# Nanobody variants against a DUF177 domain-containing protein

The starting design was a 120-residue nanobody (VHH) modeled against a DUF177 domain-containing protein from Balneolaceae, where it lay across a set of β-strands. Every structure and binding outcome here came from computation, not from experiment.

Target sequence: MFRFKIFELAEEQSEKSIELEAEDLDLGEQVTFKGGVLHIDFYRNPRFIRSQFEIDVTVELICDRSLDAFDHNVNQQYEVIFKLDDVEESANENGAVRNIDHASQQIDLEQDVRDTILLNLPTKKLHPRFLDEDGNPKEILNEQFGDIPEDDEEQIDPRWEKLKKLKD

Starting design: QLQLVESGGGLVQPGGSLRLSCAASGFIIRGLGMAWVRQPHGKGLEYIATIIGSGSNTYYSDSVKGRFTISRDNAKNTLYLQMNSLKPEDTAMYYCARLPLFNPTQIAYKGQGTQVTVSS

Predicted complex (target, then binder):
């Protein structure tokens, strides 16, 4: 499901949206994949295939403090450019350049999706009941717990700033 | 196959309310950048509300902030715009839009629109 035959991709722009089930990825012992959605914007020409994807997925984490399991949402983007004429492959936090699989004439995003999930997990895994409204750890005081925030206001998405500039 | 269908527009008096709906088919809106844009007659498009990520990242233009609320129902694959305290300046064709993943300054796809007219 993370593999795409090149001849099945439309020339120029095309899109896919894929629902992911819990069994579609194995994230190892410490992280259980619970599923979600994968959106992909493709651009294809004779020289390359640009795959820009966004995931909105849920994983199950184990709380570092209480050892309780809890759900955590990961929403992240990544870009992979697949070269039809082989080049030196590269990858960094902003994107990757890969060569196609010439034998199968397909591209595969599984490793990039897995890495995008794992590299964007919190360093300290705390159940939401131990977090304040901003997503920061509450100070170690009494075990008195109020409502636990469920939103992801930890960062402001920069896409909104670009949209505001289009008013003119 | 990809389709966005707006509905819920109409004629309303100043101070009134409307709720717009946008039914998406052929793709999944969960986690996708979606927006409401409007076009007053003879004017360009104005981005008025955006929902990005898992649904808690919402943003509004200054002209509608505090009066309009964007939301989505992933189970129904539907985007909403709740419009309160409507003003004559809100009169426009309202469009639901899918945003590109990496370049949100360009609408990837929009529907045919629903007219909102605010007049006494």
């Amino acid at each position: 499901m993370f593999r795409f035959k090149i001849f099945e991709l439309a020339e120029e722009q095309s899109e896919k949206s894929i629902e992911l089930e819990a069994e579609d990825l194995d994230l190892g012992e410490q992280v259980t994949f619970k599923g979600g959605v994968l959106h992909i914007d493709f651009y294809r020409n004779p020289r390359f295939i640009r795959s820009q994807f966004e995931i909105d997925v849920t994983v199950e984490l184990i709380c570092d403090r209480s050892l309780d399991a809890f759900d955590h949402n990961v929403n992240q983007q990544y870009e992979v450019i697949f070269k039809l004429d082989d080049v030196e492959e590269s990858a960094n936090e902003n994107g990757a350049v890969r060569n196609i699989d010439h034998a199968s004439q397909q591209i595969d995003l599984e490793q990039d999706v897995r890495d995008t999930i794992l590299l964007n997990l919190p360093t300290k895994k705390l159940h939401p009941r131990f977090l304040d409204e901003d997503g920061n750890p509450k100070e170690i005081l009494n075990e008195q717990f109020g409502d636990i925030p469920e939103d992801d206001e930890e960062q402001i998405d920069p896409r909104w700033e670009k949209l505001k500039k289009l008013k003119d | 196959q990809l389709q966005l269908v707006e509905s819920g527009g109409g004629l309303v008096q100043p101070g009134g309310s409307l709720r717009l709906s946008c039914a998406a088919s052929g793709f999944i809106i969960r986690g996708l950048g979606m927006a409401w844009v409007r076009q007053p007659h003879g004017k360009g498009l104005e981005y008025i509300a955006t929902i990005i990520g898992s649904g808690s990242n919402t943003y509004y233009s200054d002209s509608v902030k505090g009066r309009f609320t964007i939301s989505r129902d992933n189970a129904k694959n539907t985007l909403y715009l709740q419009m309160n305290s409507l003003k004559p300046e809100d009169t426009a064709m309202y469009y639901c839009a899918r945003l590109p993943l990496f370049n949100p300054t360009q609408i990837a796809y929009k529907g045919q629109g629903t007219q909102v007219t605010v007049s006494s």

Residues are numbered sequentially along each chain, not by an antibody scheme. The binder's first loop set I28, R30 and L32 around target V37 and H39, with R30 forming a salt bridge to target D56. In the third loop, R98 paired with target E15 and D41, while L101 and F102 covered the strands around target F53 and Q77. Binder Y47, T50, I52, Y59, P104 and T105 met the target's C-terminal segment, between I156 and L166.

Each design was made from, and compared with, the best one so far, called the working design.

## L32N

When L32N was modeled, the complex with the target was strongly destabilized. Binder L32 had rested against target H39, and with asparagine the nanobody could not be placed reliably. The polar amide may have been a poor substitute for leucine's nonpolar surface, but there were no trustworthy new contacts to confirm this. The starting design remained the working design.

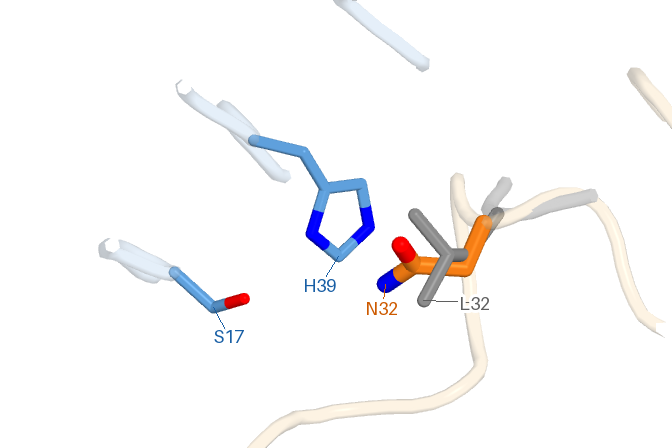
L32N laid onto the earlier design's pose, with the old side chain in gray, the new one in orange, and target S17 and H39 in blue. Throughout, dashed lines are the polar contacts of just the one model drawn; the discussion ignores those that don't recur across predictions.

## G31P

G31P was flagged for a predicted gain in affinity. Binder G31 had only grazed target H39, E54, D56 and N75, whereas proline packed against V37 and E54. Its ring probably filled space that glycine left empty, and may also have stiffened the loop.

The pose shifted as well. Target H39 lost contacts with binder I28, R30 and L101 but gained a hydrogen bond from binder R98. The backbone of binder I28 bonded to target S17, and binder L101 reached target Q52. G31P was carried forward.

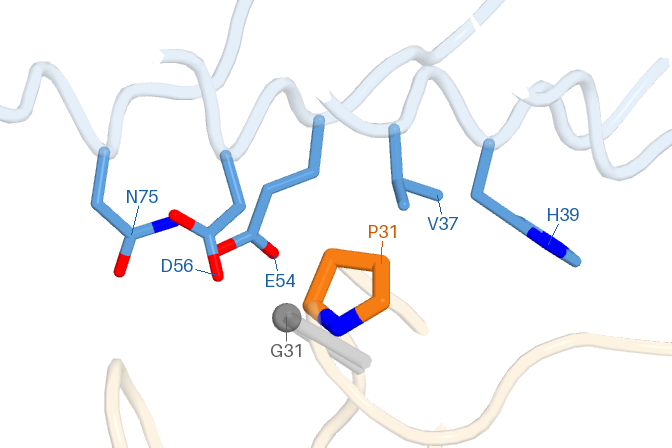
G31P with target V37, H39, E54, D56 and N75.

## S54F

The S54F variant's engagement with the target was predicted to fade sharply. Binder S54, in the second loop, had brushed target N75, and the phenylalanine variant had no dependable pose. A bulky ring may not have fitted at this polar edge of the interface. The mutation was dropped.

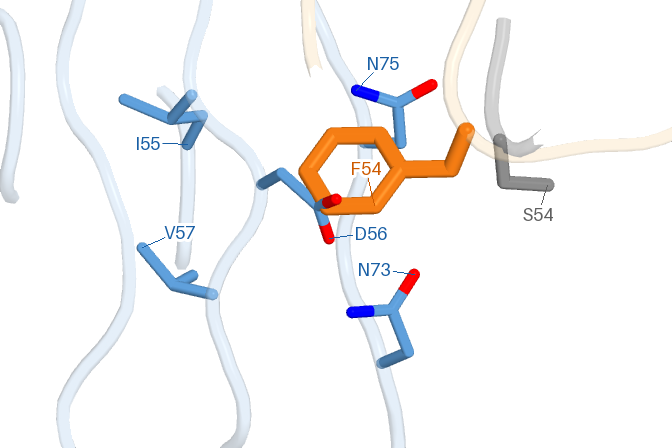
S54F laid onto the earlier design's pose, near target I55, D56, V57, N73 and N75.

## G53H

Against the working design, G53H lost heavily on predicted binding. Binder G53 had also made only glancing contact with target N75, and histidine left the binding mode uncertain. The loop may have needed glycine's small size or its backbone freedom, so G53 stayed.

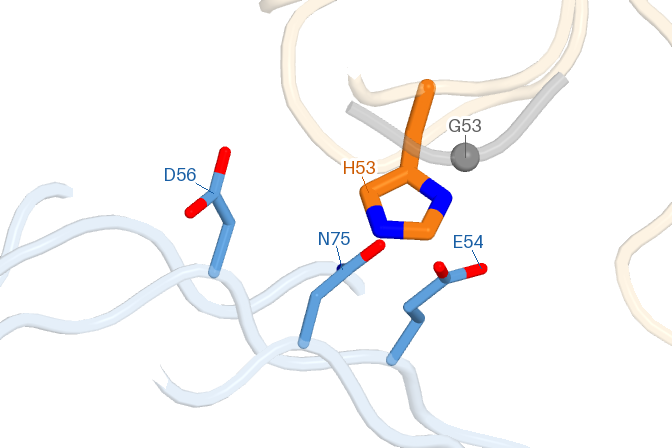
G53H laid onto the earlier design's pose, near target E54, D56 and N75.

## P100N+L101I

In terms of predicted binding, P100N+L101I was an improvement over the working design. Binder position 100 had no lasting target contact as either proline or asparagine. Binder L101 had lain against target D41, Q52, F53 and E54. In a shifted pose, I101 met F53, E54 and Q77, and its backbone hydrogen-bonded to target R159. Binder Y47, T50 and I52 also picked up packing against target L166, L163 and R159, respectively.

Isoleucine's branch near the backbone may have suited the strand surface, or removing proline may have relaxed the loop. This comparison could not separate the mutations, and both were carried forward.

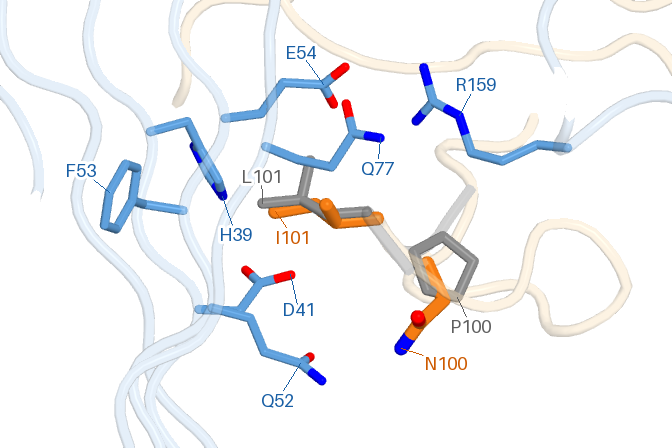
P100N+L101I, with the old binder laid onto the new pose, among target H39, D41, Q52, F53, E54, Q77 and R159.

## P104K

Against the target, the P104K variant was predicted to perform far better than the working design. Binder P104 had leaned on target R159, K162 and L163. Lysine instead formed a salt bridge with target E54, on the strands.

The contacts of binder T50 with target L163, and of binder I52 and I101 with target R159, disappeared. A long, positive side chain able to reach the acidic strand surface was apparently worth more than that hold on the C-terminal segment. P104K joined the working design.

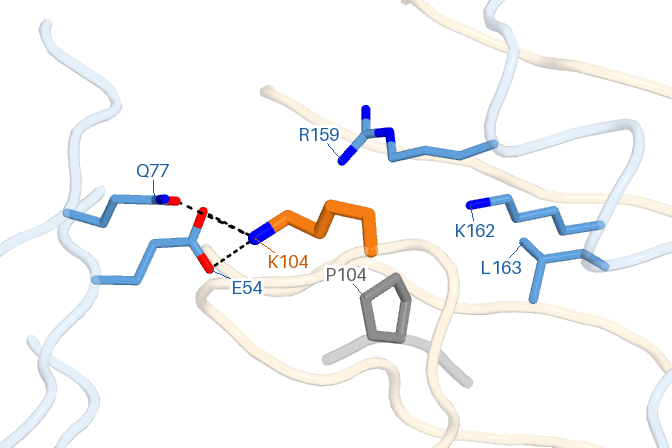
P104K with target E54, Q77, R159, K162 and L163.

## R30Y

When R30Y was modeled, the complex was greatly destabilized. Binder R30 had packed against target V37 and D56, engaging both the charge and the backbone of D56. Tyrosine still touched D56 and made a backbone hydrogen bond to target H39, but a neutral ring could not supply the salt bridge.

The pose moved, and although binder I101 reached target H39, binder P31 lost target I55, and binder R98 and Y109 lost contacts with target E15. The broken charge pairs probably accounted for much of the penalty. R30 was kept.

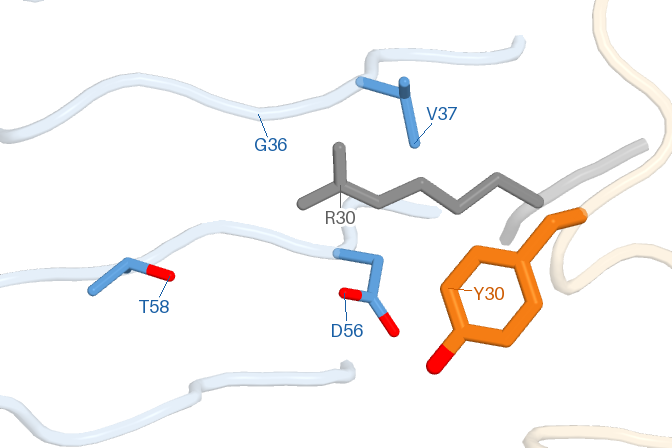
R30Y with target G36, V37, D56 and T58.

## I101N

I101N was flagged for a large predicted loss of affinity. Binder I101 had covered target D41, F53, E54 and Q77. Asparagine touched and hydrogen-bonded to E54, and its backbone bonded to Q77, but it gave up D41 and F53. Binder K104 also lost its salt bridge to target E54. The new hydrogen bonds seemed a poor trade for nonpolar packing and a charge pair, and the mutation was set aside.

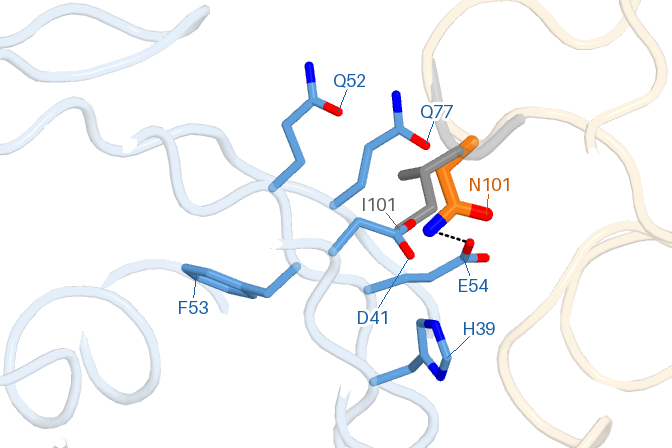
I101N with target H39, D41, Q52, F53, E54 and Q77.

## S56D

The S56D variant's engagement with the target was predicted to remain steady. Neither serine nor aspartate at binder position 56 made a persistent contact, which may explain why the added charge was tolerated. Nearby, binder S54 gained packing and a backbone hydrogen bond with target N75, without evident benefit. The working design kept S56.

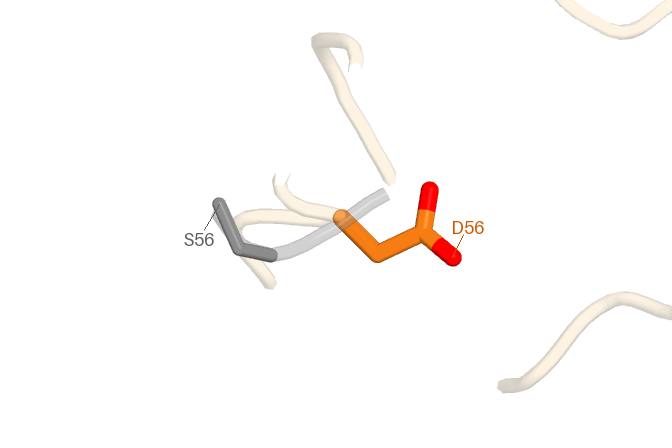
S56D, with no target residue close enough to be drawn.

## F27E

Against the working design, F27E lost on predicted binding. Binder F27 had only skimmed target E15, S17 and H39. Glutamate packed against these and K16, and hydrogen-bonded to the S17 backbone. Binder L2 exchanged its packing on target E15 for a backbone hydrogen bond.

The closer contact did not pay, perhaps because the phenyl ring had supported the binder's own loop, or because a negative charge sat poorly beside target E15. F27 stayed.

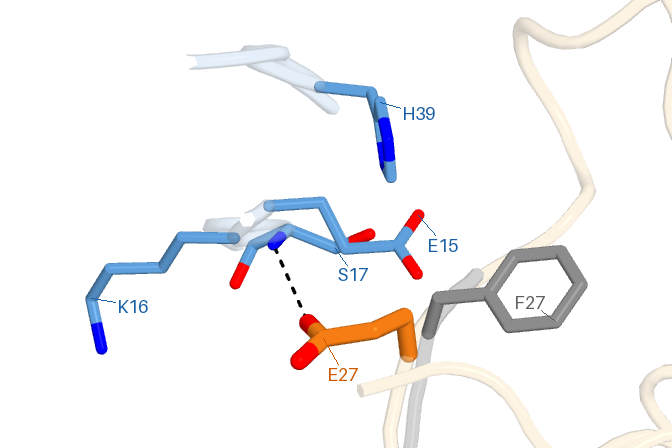
F27E with target E15, K16, S17 and H39.

## F27H

In terms of predicted binding, F27H was a large step backward. Histidine brushed target E15, S17 and H39 just as phenylalanine had, and binder I101 gained packing against target Q52, so the contacts did not explain the loss. Since both polar replacements fared poorly, a structural need for a hydrophobic residue at binder position 27 seemed likelier than charge repulsion alone. The mutation was dropped.

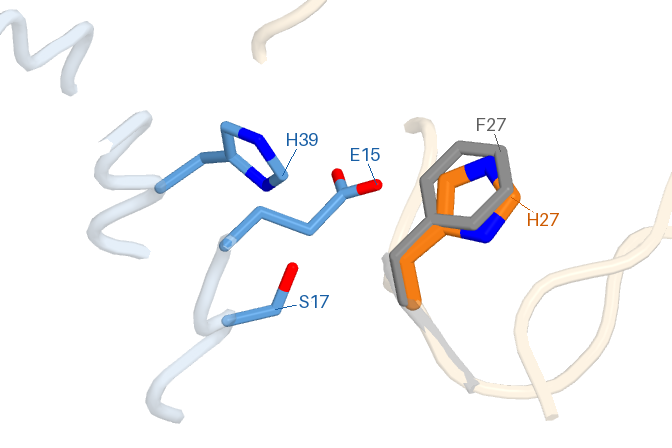
F27H with target E15, S17 and H39.

## T50V

Against the target, the T50V variant was predicted to perform on par with the working design. Binder T50 no longer had a consistent target contact, and valine made none either. Exchanging a hydroxyl for a methyl at nearly the same size apparently mattered little, and T50 was retained.

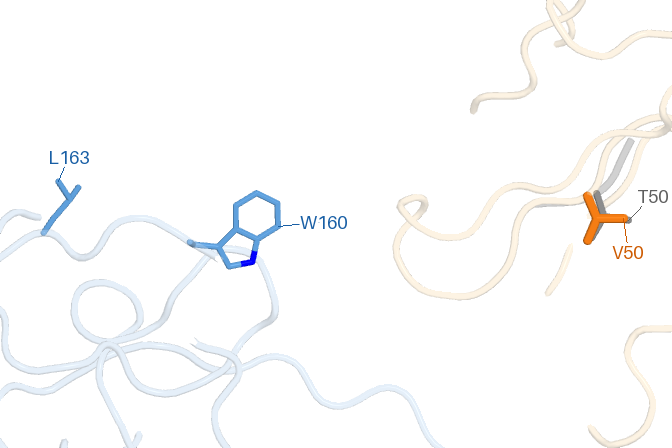
T50V with target W160 and L163.

## I101L

When I101L was modeled, the complex was destabilized. Leucine kept target D41 and F53 but traded E54 and Q77 for H39 and Q52. Binder P31 also lost its packing against target E54, I55 and D56.

This reversion isolated binder position 101, showing that the predictions preferred isoleucine with N100 and K104 present. Because the side chains are isomers, shape was the likely reason. Leucine cost less than asparagine had, consistent with an underlying need for nonpolar bulk. I101 stayed.

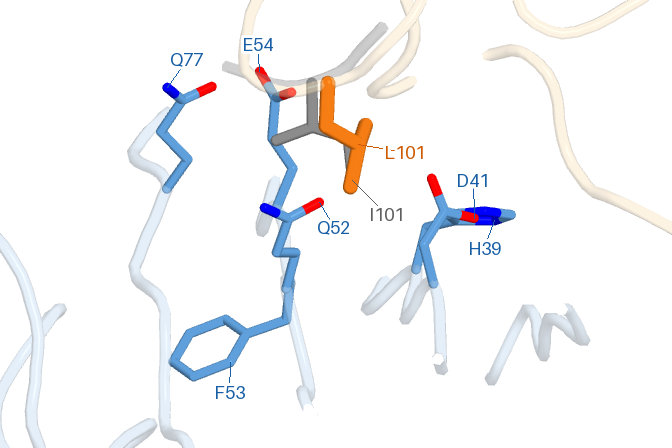
I101L with target H39, D41, Q52, F53, E54 and Q77.

## G33M

The G33M variant's engagement with the target was predicted to weaken greatly. Binder G33 had lain just within reach of target E54, while methionine found no stable target contact. That small difference did not explain the loss, though a long side chain might have crowded the binder's own loops. Glycine was kept.

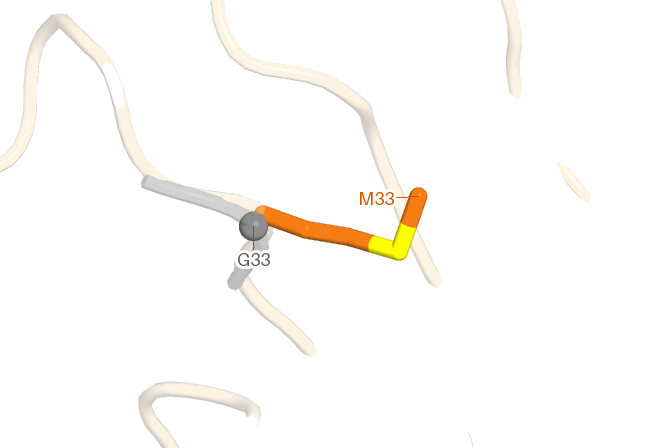
G33M, with no target residue near enough to be shown.

## Y59F

Against the working design, Y59F tied on predicted binding. Binder Y59 had touched target I156, D157 and W160 in the starting design, but it had no regular partner in the working design, and neither did phenylalanine. The hydroxyl appeared dispensable, and the mutation was not adopted.

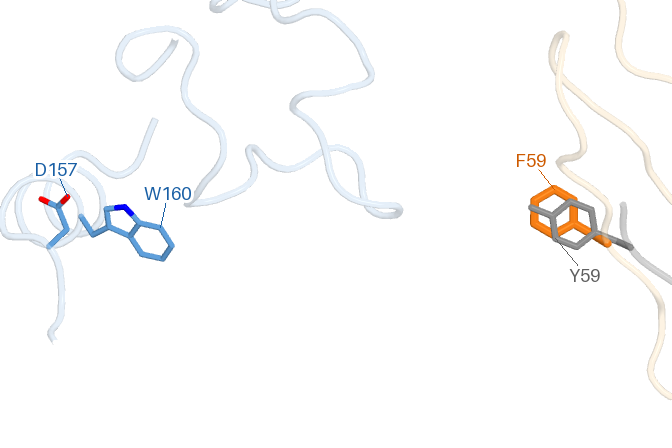
Y59F with target D157 and W160.

## G31P+P100N+L101I+P104K

The best design of the series carried G31P+P100N+L101I+P104K. Its predicted binding was far better than that of the starting design, and its interface was modeled with confidence.

Final design: QLQLVESGGGLVQPGGSLRLSCAASGFIIRPLGMAWVRQPHGKGLEYIATIIGSGSNTYYSDSVKGRFTISRDNAKNTLYLQMNSLKPEDTAMYYCARLNIFNKTQIAYKGQGTQVTVSS

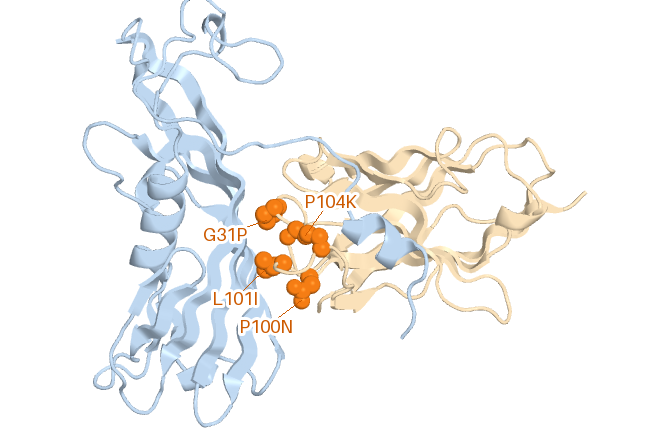
The whole final complex, with the target in pale blue, the binder in pale orange and the side chains of G31P+P100N+L101I+P104K as orange spheres.

## What this target wants from a binder

The predictions favored positive side chains facing the target's acidic strands: binder R30 for target D56, R98 for E15 and D41, and K104 for E54. They also favored well-fitted nonpolar packing, with binder P31 on target V37 and E54 through D56, binder I101 on target D41, F53, E54 and Q77, and binder L32 on target H39.

Binder I28 near target V37, F102 near target Y78, and L2 and Y109 at target E15 completed the interface, though none was varied. Steady contact with the target's C-terminal segment appeared unnecessary, and the mutations tried at binder positions 50, 56 and 59 made little difference.

The predictions disfavored polar replacements for binder F27, L32 and I101, bulky ones for G33, G53 and S54, and a neutral ring in place of R30. New hydrogen bonds did not make up for losing a salt bridge or a well-placed hydrophobic side chain.